Nanobody variants against a DUF4440 domain-containing protein

The target was a DUF4440 domain-containing protein from Actinomycetota.

Target sequence: MNDTKQSAEDLAILAQLNNDYVHSDQFNDVQRFSEFLAEDFIVQTPGVTRNREEFLEYIAKPRPFKDLAVHDVNIRILSDVALIHARATYTMLDDGVHQEALYTDTYQKREGTWVCVAACAIAPGA

Starting nanobody, numbered sequentially along the chain: DVQLVESGGGLVQPGGSLRLSCAASESGFSEIFMAWYRQGPGEQRELVAVINPGGDAGYADSVKGRFTISRDNAKNMVYLLMSNLRPEDTAVYYCNRVNGGPWGQGTQVTVSS

This is the structural model for those sequences.
Amino acid sequence: MNDTKQSAEDLAILAQLNNDYVHSDQFNDVQRFSEFLAEDFIVQTPGVTRNREEFLEYIAKPRPFKDLAVHDVNIRILSDVALIHARATYTMLDDGVHQEALYTDTYQKREGTWVCVAACAIAPGA
Amino acid sequence: DVQLVESGGGLVQPGGSLRLSCAASESGFSEIFMAWYRQGPGEQRELVAVINPGGDAGYADSVKGRFTISRDNAKNMVYLLMSNLRPEDTAVYYCNRVNGGPWGQGTQVTVSS
Repeated sequence: MNDTKQSAEDLAILAQLNNDYVHSDQFNDVQRFSEFLAEDFIVQTPGVTRNREEFLEYIAKPRPFKDLAVHDVNIRILSDVALIHARATYTMLDDGVHQEALYTDTYQKREGTWVCVAACAIAPGA
Repeated sequence: DVQLVESGGGLVQPGGSLRLSCAASESGFSEIFMAWYRQGPGEQRELVAVINPGGDAGYADSVKGRFTISRDNAKNMVYLLMSNLRPEDTAVYYCNRVNGGPWGQGTQVTVSS
């Protein structure tokens, strides 16, 4: 029996959304985020939870890091839900320290469109 | 820029098999989502299969169960094993990164009874 549940089209779309998330985070692309973040989006980082509006306001502020990149991207499609696991690397502007974070972002296919419903990141050394 | 060289195409009878290869000259290949596309006569290029860096794959409905995408990260190679070929699989096949360009020359697959 073949595993036929993973669509090439869905996998390609999710890969692009991950790239867009990373690019938008680095370059304050609030407009792009507004297009794919769900209205009920929640993001959690150590000690902080933000809803969609709070996150968009946060993204609009100057980013405290540079050279944001992602590695080891693993996309798992679970019916109409998808998980994107990856490792992010970046450099803090204030002290030049290189950082890593692990993240899992959750997408859901709603009315034929993948939207990001949740994001979670673990800080380095956590 | 990535250089992409597709090969392995040819003329085959319905029900036959072919294995396509794609050599990519790109640093960081092991972190890139790769894909096969095809373009039939008078048609738009369509996505056929995608493979993530870790080897998990997705397929277009028209080829599920018949085609298998794979990769060799040490050699910067992507493959497409095509089985139970049908006349409607006739097309020029291209590899690329997902949502990438520019394109290689592709490799012609012709399935003719």

All structures and binding outcomes here were predicted by computation, and none was measured.

The first variant combined the nanobody edits Phe33Tyr and Gly58Gln. Phe33, in CDR1, rested against target Leu11, Ala15, Val73 and Ile75, while Gly58, in CDR2, grazed target Gln6, Ser7, Ala8 and Leu11. Computed against the starting design, the pair was strongly negative for binding. No reliable bound arrangement emerged. A hydroxyl on a nonpolar patch or crowding at position 58 could have been responsible. The start remained the working design.

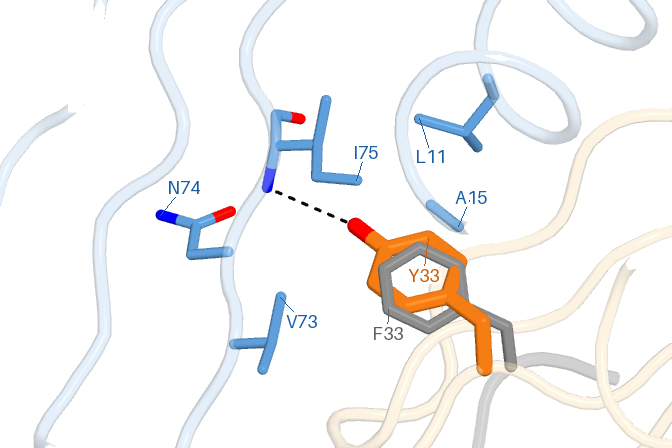
Phe33Tyr near target Leu11, Ala15, Val73 and Ile75, with the old side chain gray, the new one orange and target residues blue. Throughout, dashed lines are the polar contacts of just the one model drawn; the text follows the consensus of the predictions, so the two can differ.

Phe33Leu came next, with Asn99Asp in CDR3, where Asn99 hydrogen-bonded to target Gln16. With these edits, affinity was expected to decrease sharply. The nanobody could not be placed with confidence. Leucine may have covered the nonpolar patch less fully than the ring, or the added charge may have been costly to bury.

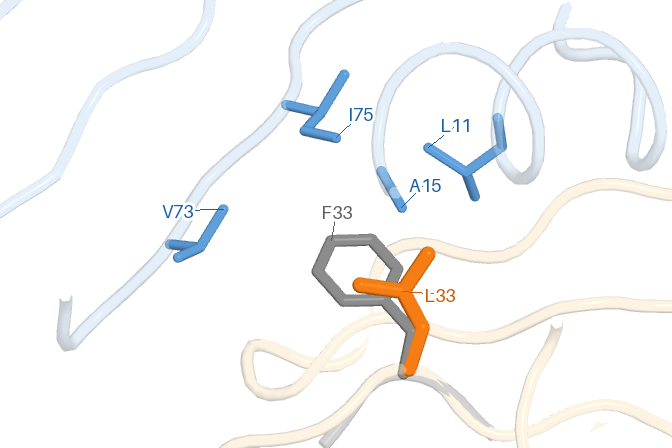
Phe33Leu, overlaid on the earlier pose, with target Leu11, Ala15, Val73 and Ile75.

Glu31Ser was paired with Tyr59Trp. Glu31, in CDR1, lay against target His71 and hydrogen-bonded to it, and Tyr59, in CDR2, formed backbone-to-backbone hydrogen bonds with target Gln6 and Ala8. Predicted binding was severely impaired. The complex was uncertain, but serine may have been too short to reach the histidine, or tryptophan too bulky for the backbone pairing.

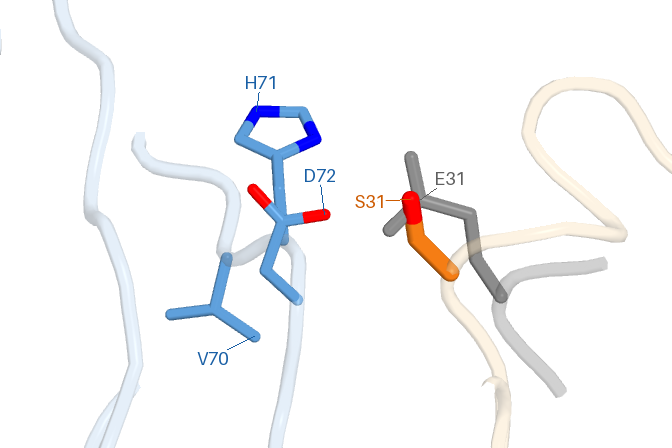
Glu31Ser with target Val70, His71 and Asp72.

Glu31His and Phe33Tyr changed the residues facing target His71 and the nonpolar patch, respectively. For this pair, modelled binding got much worse. No dependable pose was found. Both variants containing Tyr33 had fared poorly, which cast suspicion on its hydroxyl, although neither tested it alone.

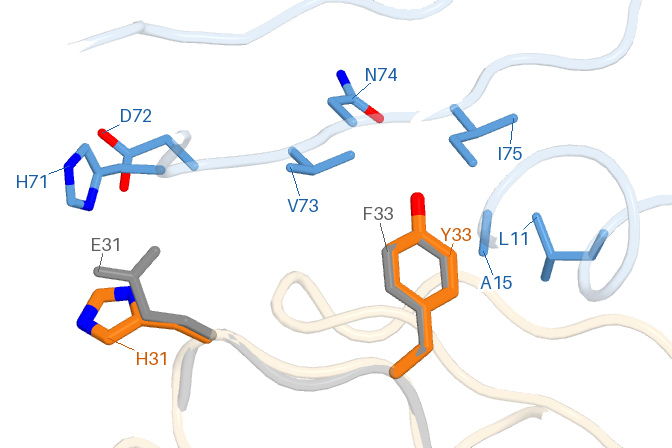
Glu31His and Phe33Tyr, overlaid on the earlier pose, with target Leu11, Ala15, His71 and Val73.

Phe33Trp enlarged the ring on the nonpolar patch, and Gly58Leu added a side chain where glycine skimmed the start of the target helix. Predicted engagement of the target waned greatly. The model gave no trustworthy contacts, and either larger residue could have held the surfaces apart.

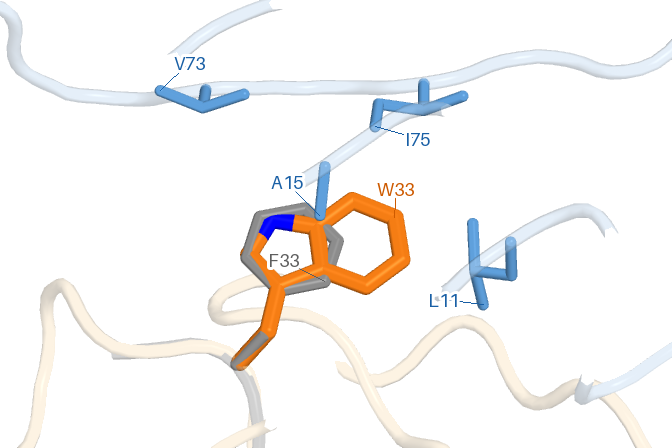
Phe33Trp, overlaid on the earlier pose, with target Leu11, Ala15, Val73 and Ile75.

Glu31Lys reversed the charge beside target His71, while Pro53Phe replaced a CDR2 proline that brushed target Val73. Compared with the working design, the computed result was strongly negative for binding. Placement was unreliable, perhaps because lysine was a poor partner for the histidine or because the loop needed proline's rigidity.

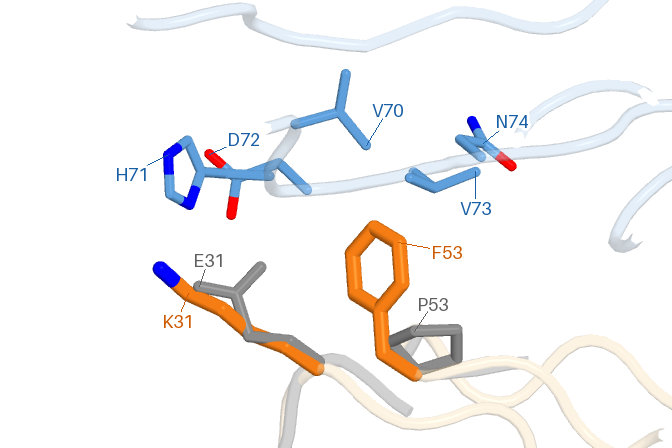
Glu31Lys and Pro53Phe, overlaid on the earlier pose, with target His71, Asp72 and Val73.

Pro53Trp and Gly58Leu put larger hydrophobic groups at two points of light contact, near target Val73 and the helix start. Affinity was predicted to fall steeply. No convincing complex formed in the model, suggesting that light contact did not necessarily mean spare room.

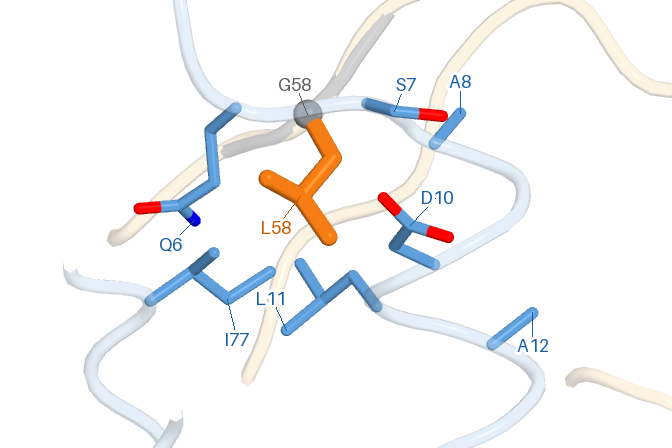
Gly58Leu, overlaid on the earlier pose, with target Gln6, Ser7, Ala8 and Leu11.

Ile32Leu came with Asn52Ser. Ile32, in CDR1, had no consistent target contact, and Asn52, in CDR2, only grazed target Asn74 and Ile75. Modelled binding was greatly improved. Leu32 still made no lasting contact and Ser52 brushed target Val73, but nanobody Asp56 gained a hydrogen bond to target Asn74. The benefit may have come indirectly, through the way the loops settled, and neither edit could be credited alone. This variant became the working design.

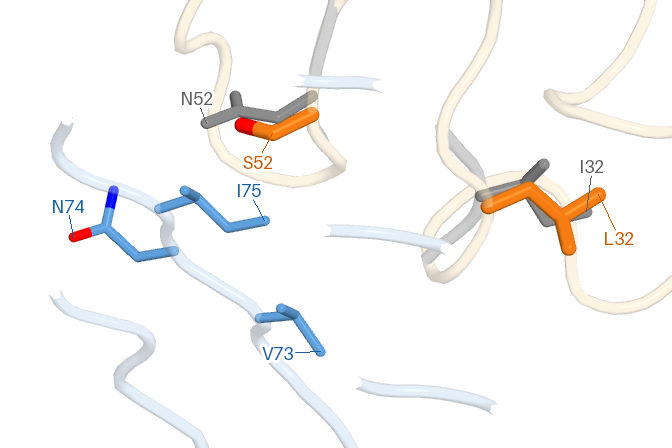
Ile32Leu and Asn52Ser with target Val73, Asn74 and Ile75.

Gly58Leu and Tyr59Ile altered the stretch that ran beside target Gln6 to Ala8 and bonded to its backbone. Here, predicted binding got far worse. The pose was unresolved. Leucine may have obstructed the close approach, though an effect of isoleucine could not be excluded.

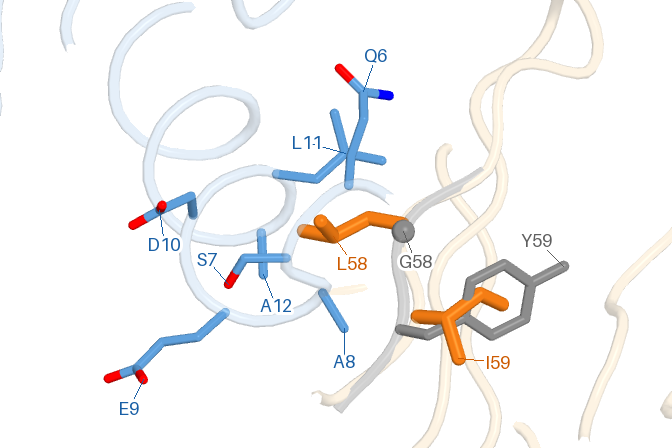
Gly58Leu and Tyr59Ile, overlaid on the earlier pose, with target Gln6, Ala8, Glu9 and Leu11.

Gly28Asn changed a CDR1 residue with no persistent target contact. Computed engagement of the target was essentially unchanged. Asn28 also stayed clear of the interface, which probably explained the indifference, and the edit was not kept.

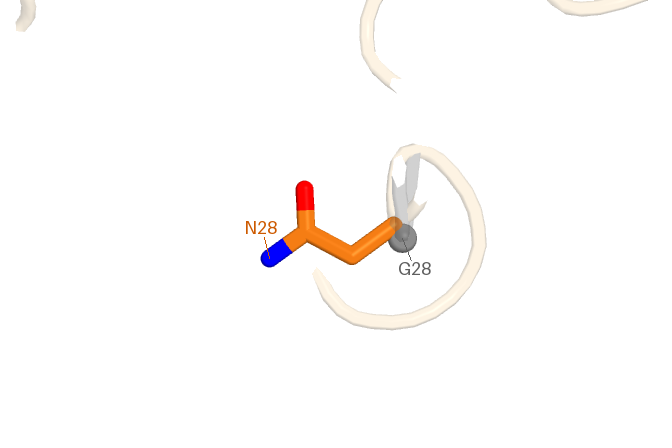
Gly28Asn, with no target residue near enough to draw.

Phe33Leu was next combined with Ala57Phe. Phe33 covered the nonpolar patch, and Ala57, in CDR2, hydrogen-bonded through its backbone to target Gln6. Against the working design, the pair was computed to be heavily negative for binding. No pose was credible. Losing the ring at position 33 or disturbing the backbone at position 57 were both plausible causes.

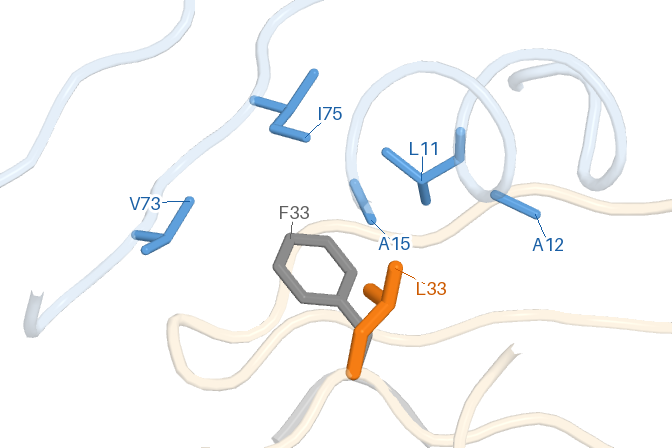
Phe33Leu, overlaid on the earlier pose, with target Leu11, Ala12, Ala15, Val73 and Ile75.

Gly58Phe alone replaced the glycine that skimmed target Gln6, Ser7, Ala8 and Leu11. Expected affinity dropped sharply. The nanobody had no well-defined placement, and this time a single edit was responsible. Together with the glutamine and leucine variants, this suggested that the backbone lay too close to the target to admit a sizeable side chain.

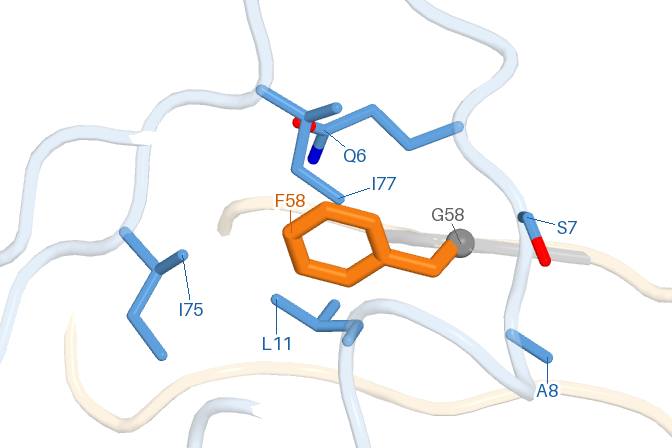
Gly58Phe, overlaid on the earlier pose, with target Gln6, Ser7, Ala8 and Leu11.

Asp56Glu in CDR2 and Asn99Val in CDR3 replaced residues hydrogen-bonded to target Asn74 and Gln16, respectively. Predicted binding was improved. Both hydrogen bonds disappeared: Glu56 only brushed target Gln6, Leu11, Asn74 and Ile75, while Val99 settled against target Gln16 and Asn19. Exposed hydrogen bonds compete with water, so valine's packing may have been worth more, although the edits were not separated. Both entered the working design.

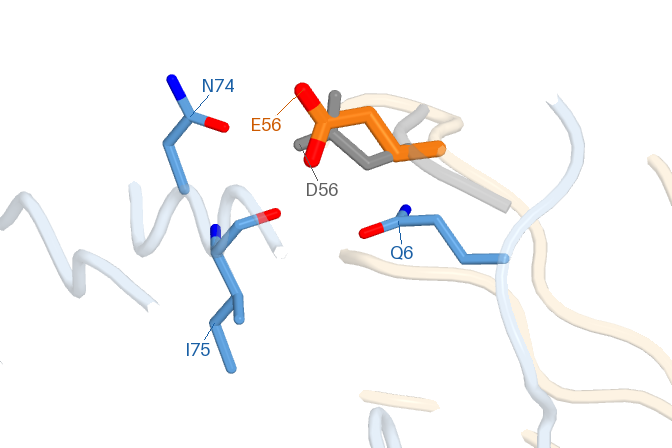
Asp56Glu with target Gln6, Asn74 and Ile75.

Glu56Asn shortened and neutralized that lightly contacting glutamate, and Val98Tyr replaced a CDR3 valine seated on target Ala12. With this pair, modelled binding got much worse. There was no reliable interface to inspect. Tyrosine may have been too large to sit against the helix, but the position 56 edit could also have contributed.

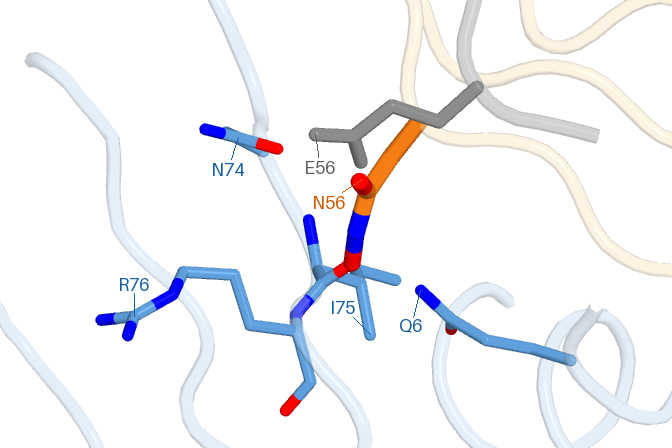
Glu56Asn with target Gln6, Asn74, Ile75 and Arg76.

Glu56Ile replaced the same glutamate, alongside Tyr59Met. Tyr59 by then leaned on target Lys5 as well as pairing with the backbone of target Gln6 and Ala8. Predicted engagement persisted at about the same level. Ile56 grazed target Gln6 and Leu11, and Met59 kept only the backbone bond to target Ala8. The contacts did not explain why these losses were tolerated. Neither edit was carried forward.

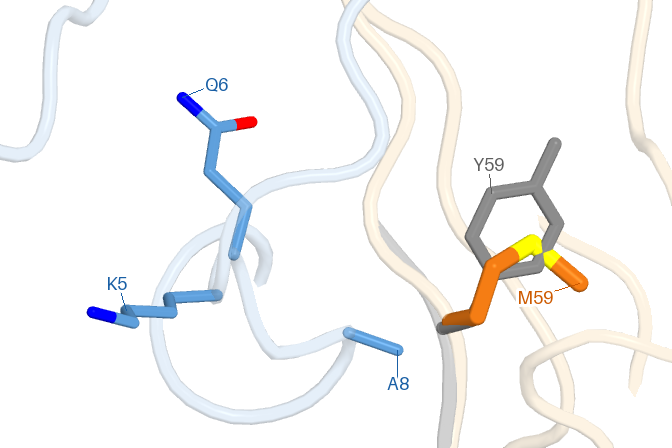
Tyr59Met with target Lys5, Gln6 and Ala8.

Ser52Gln lengthened a residue that at this stage had no stable contact with the target. Computed against the working design, it was positive for binding. Gln52 lay against target Ile75 and hydrogen-bonded to its backbone, while nanobody Phe33 lost its packing with target Leu11. Glutamine probably had the reach that serine and the original asparagine lacked. The edit joined the working design.

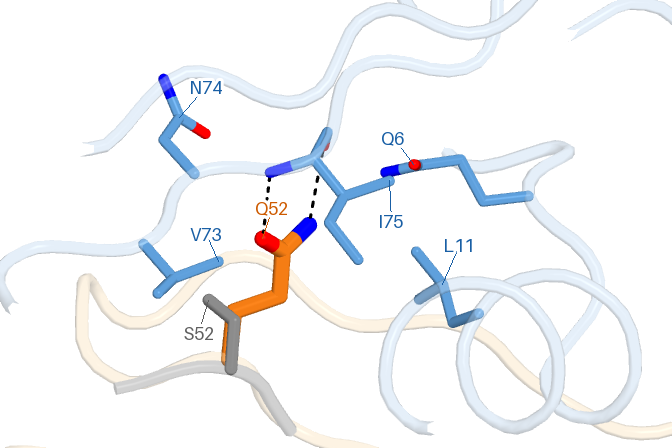
Ser52Gln with target Leu11, Val73, Asn74 and Ile75.

Phe33Gly removed the ring that still rested on target Ala15, Val73 and Ile75. Affinity was predicted to decrease greatly. No confident placement remained, probably because the nonpolar patch was left uncovered, with added loop flexibility as a further possible cost.

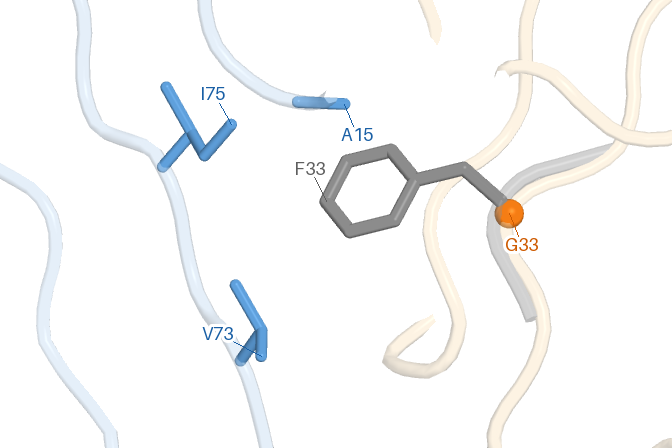
Phe33Gly, overlaid on the earlier pose, with target Ala15, Val73 and Ile75.

Val50Phe was paired with Tyr59Asp. Val50, in CDR2, sat against target Ala8 and Leu11, and Tyr59 made its backbone bonds to target Gln6 and Ala8. Modelled binding was badly impaired. Phe50 spread over target Ala8, Leu11, Ala12 and Ala15, but Asp59 kept only the Ala8 bond, and nanobody Val99 lost its packing with target Gln16. In the nanobody framework, Leu47 came against target Glu9, and Asp61 formed a backbone hydrogen bond to it, with the two negative side chains close together. The interface had probably shifted, with repulsion and lost contacts outweighing the wider packing. Neither edit was kept.

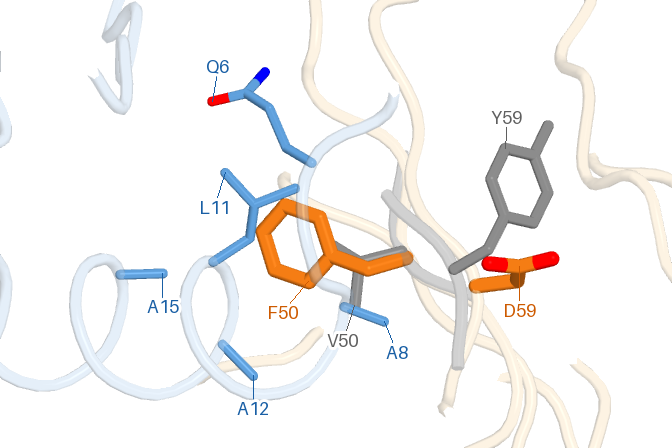
Val50Phe and Tyr59Asp with target Gln6, Ala8, Leu11, Ala12 and Ala15.

The best design overall carried Ile32Leu, Asn52Gln (by way of serine), Asp56Glu and Asn99Val. It had a confidently modelled interface and was predicted to bind far better than the start.

Final nanobody: DVQLVESGGGLVQPGGSLRLSCAASESGFSELFMAWYRQGPGEQRELVAVIQPGGEAGYADSVKGRFTISRDNAKNMVYLLMSNLRPEDTAVYYCNRVVGGPWGQGTQVTVSS

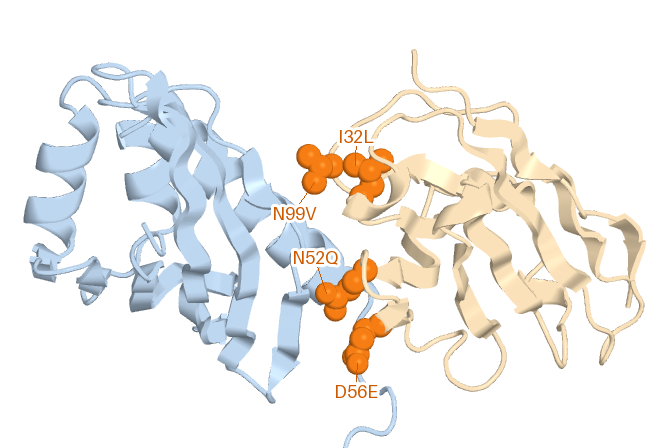
The whole final complex, with the target pale blue, the nanobody pale orange and side chains that differ from the start as orange spheres.

The predictions favored a binder with phenylalanine at position 33, covering target Ala15, Val73 and Ile75, and glycine at position 58, beside the start of the target helix. Single edits supported both choices, as well as glutamine at position 52, which reached the backbone of target Ile75. Aliphatic nanobody residues lined the helix: Leu47 on target Ala8, Val50 on target Ala8 and Leu11, Val98 on target Ala12, and Val99 on target Gln16 and Asn19. Around them, nanobody Glu31 hydrogen-bonded to target His71, Tyr59 paired with the backbone of target Gln6 and Ala8, and Lys64 bonded to the backbone of target Lys5.

The predictions tolerated asparagine at binder position 28 and the combination of Ile56 with Met59. They weighed most clearly against removing the Phe33 ring or adding bulk at position 58. On the weaker evidence of paired edits, they also disfavored other rings at position 33, replacing Glu31, aromatic residues at positions 50, 53, 57 and 98, and negative charge brought close to target Glu9.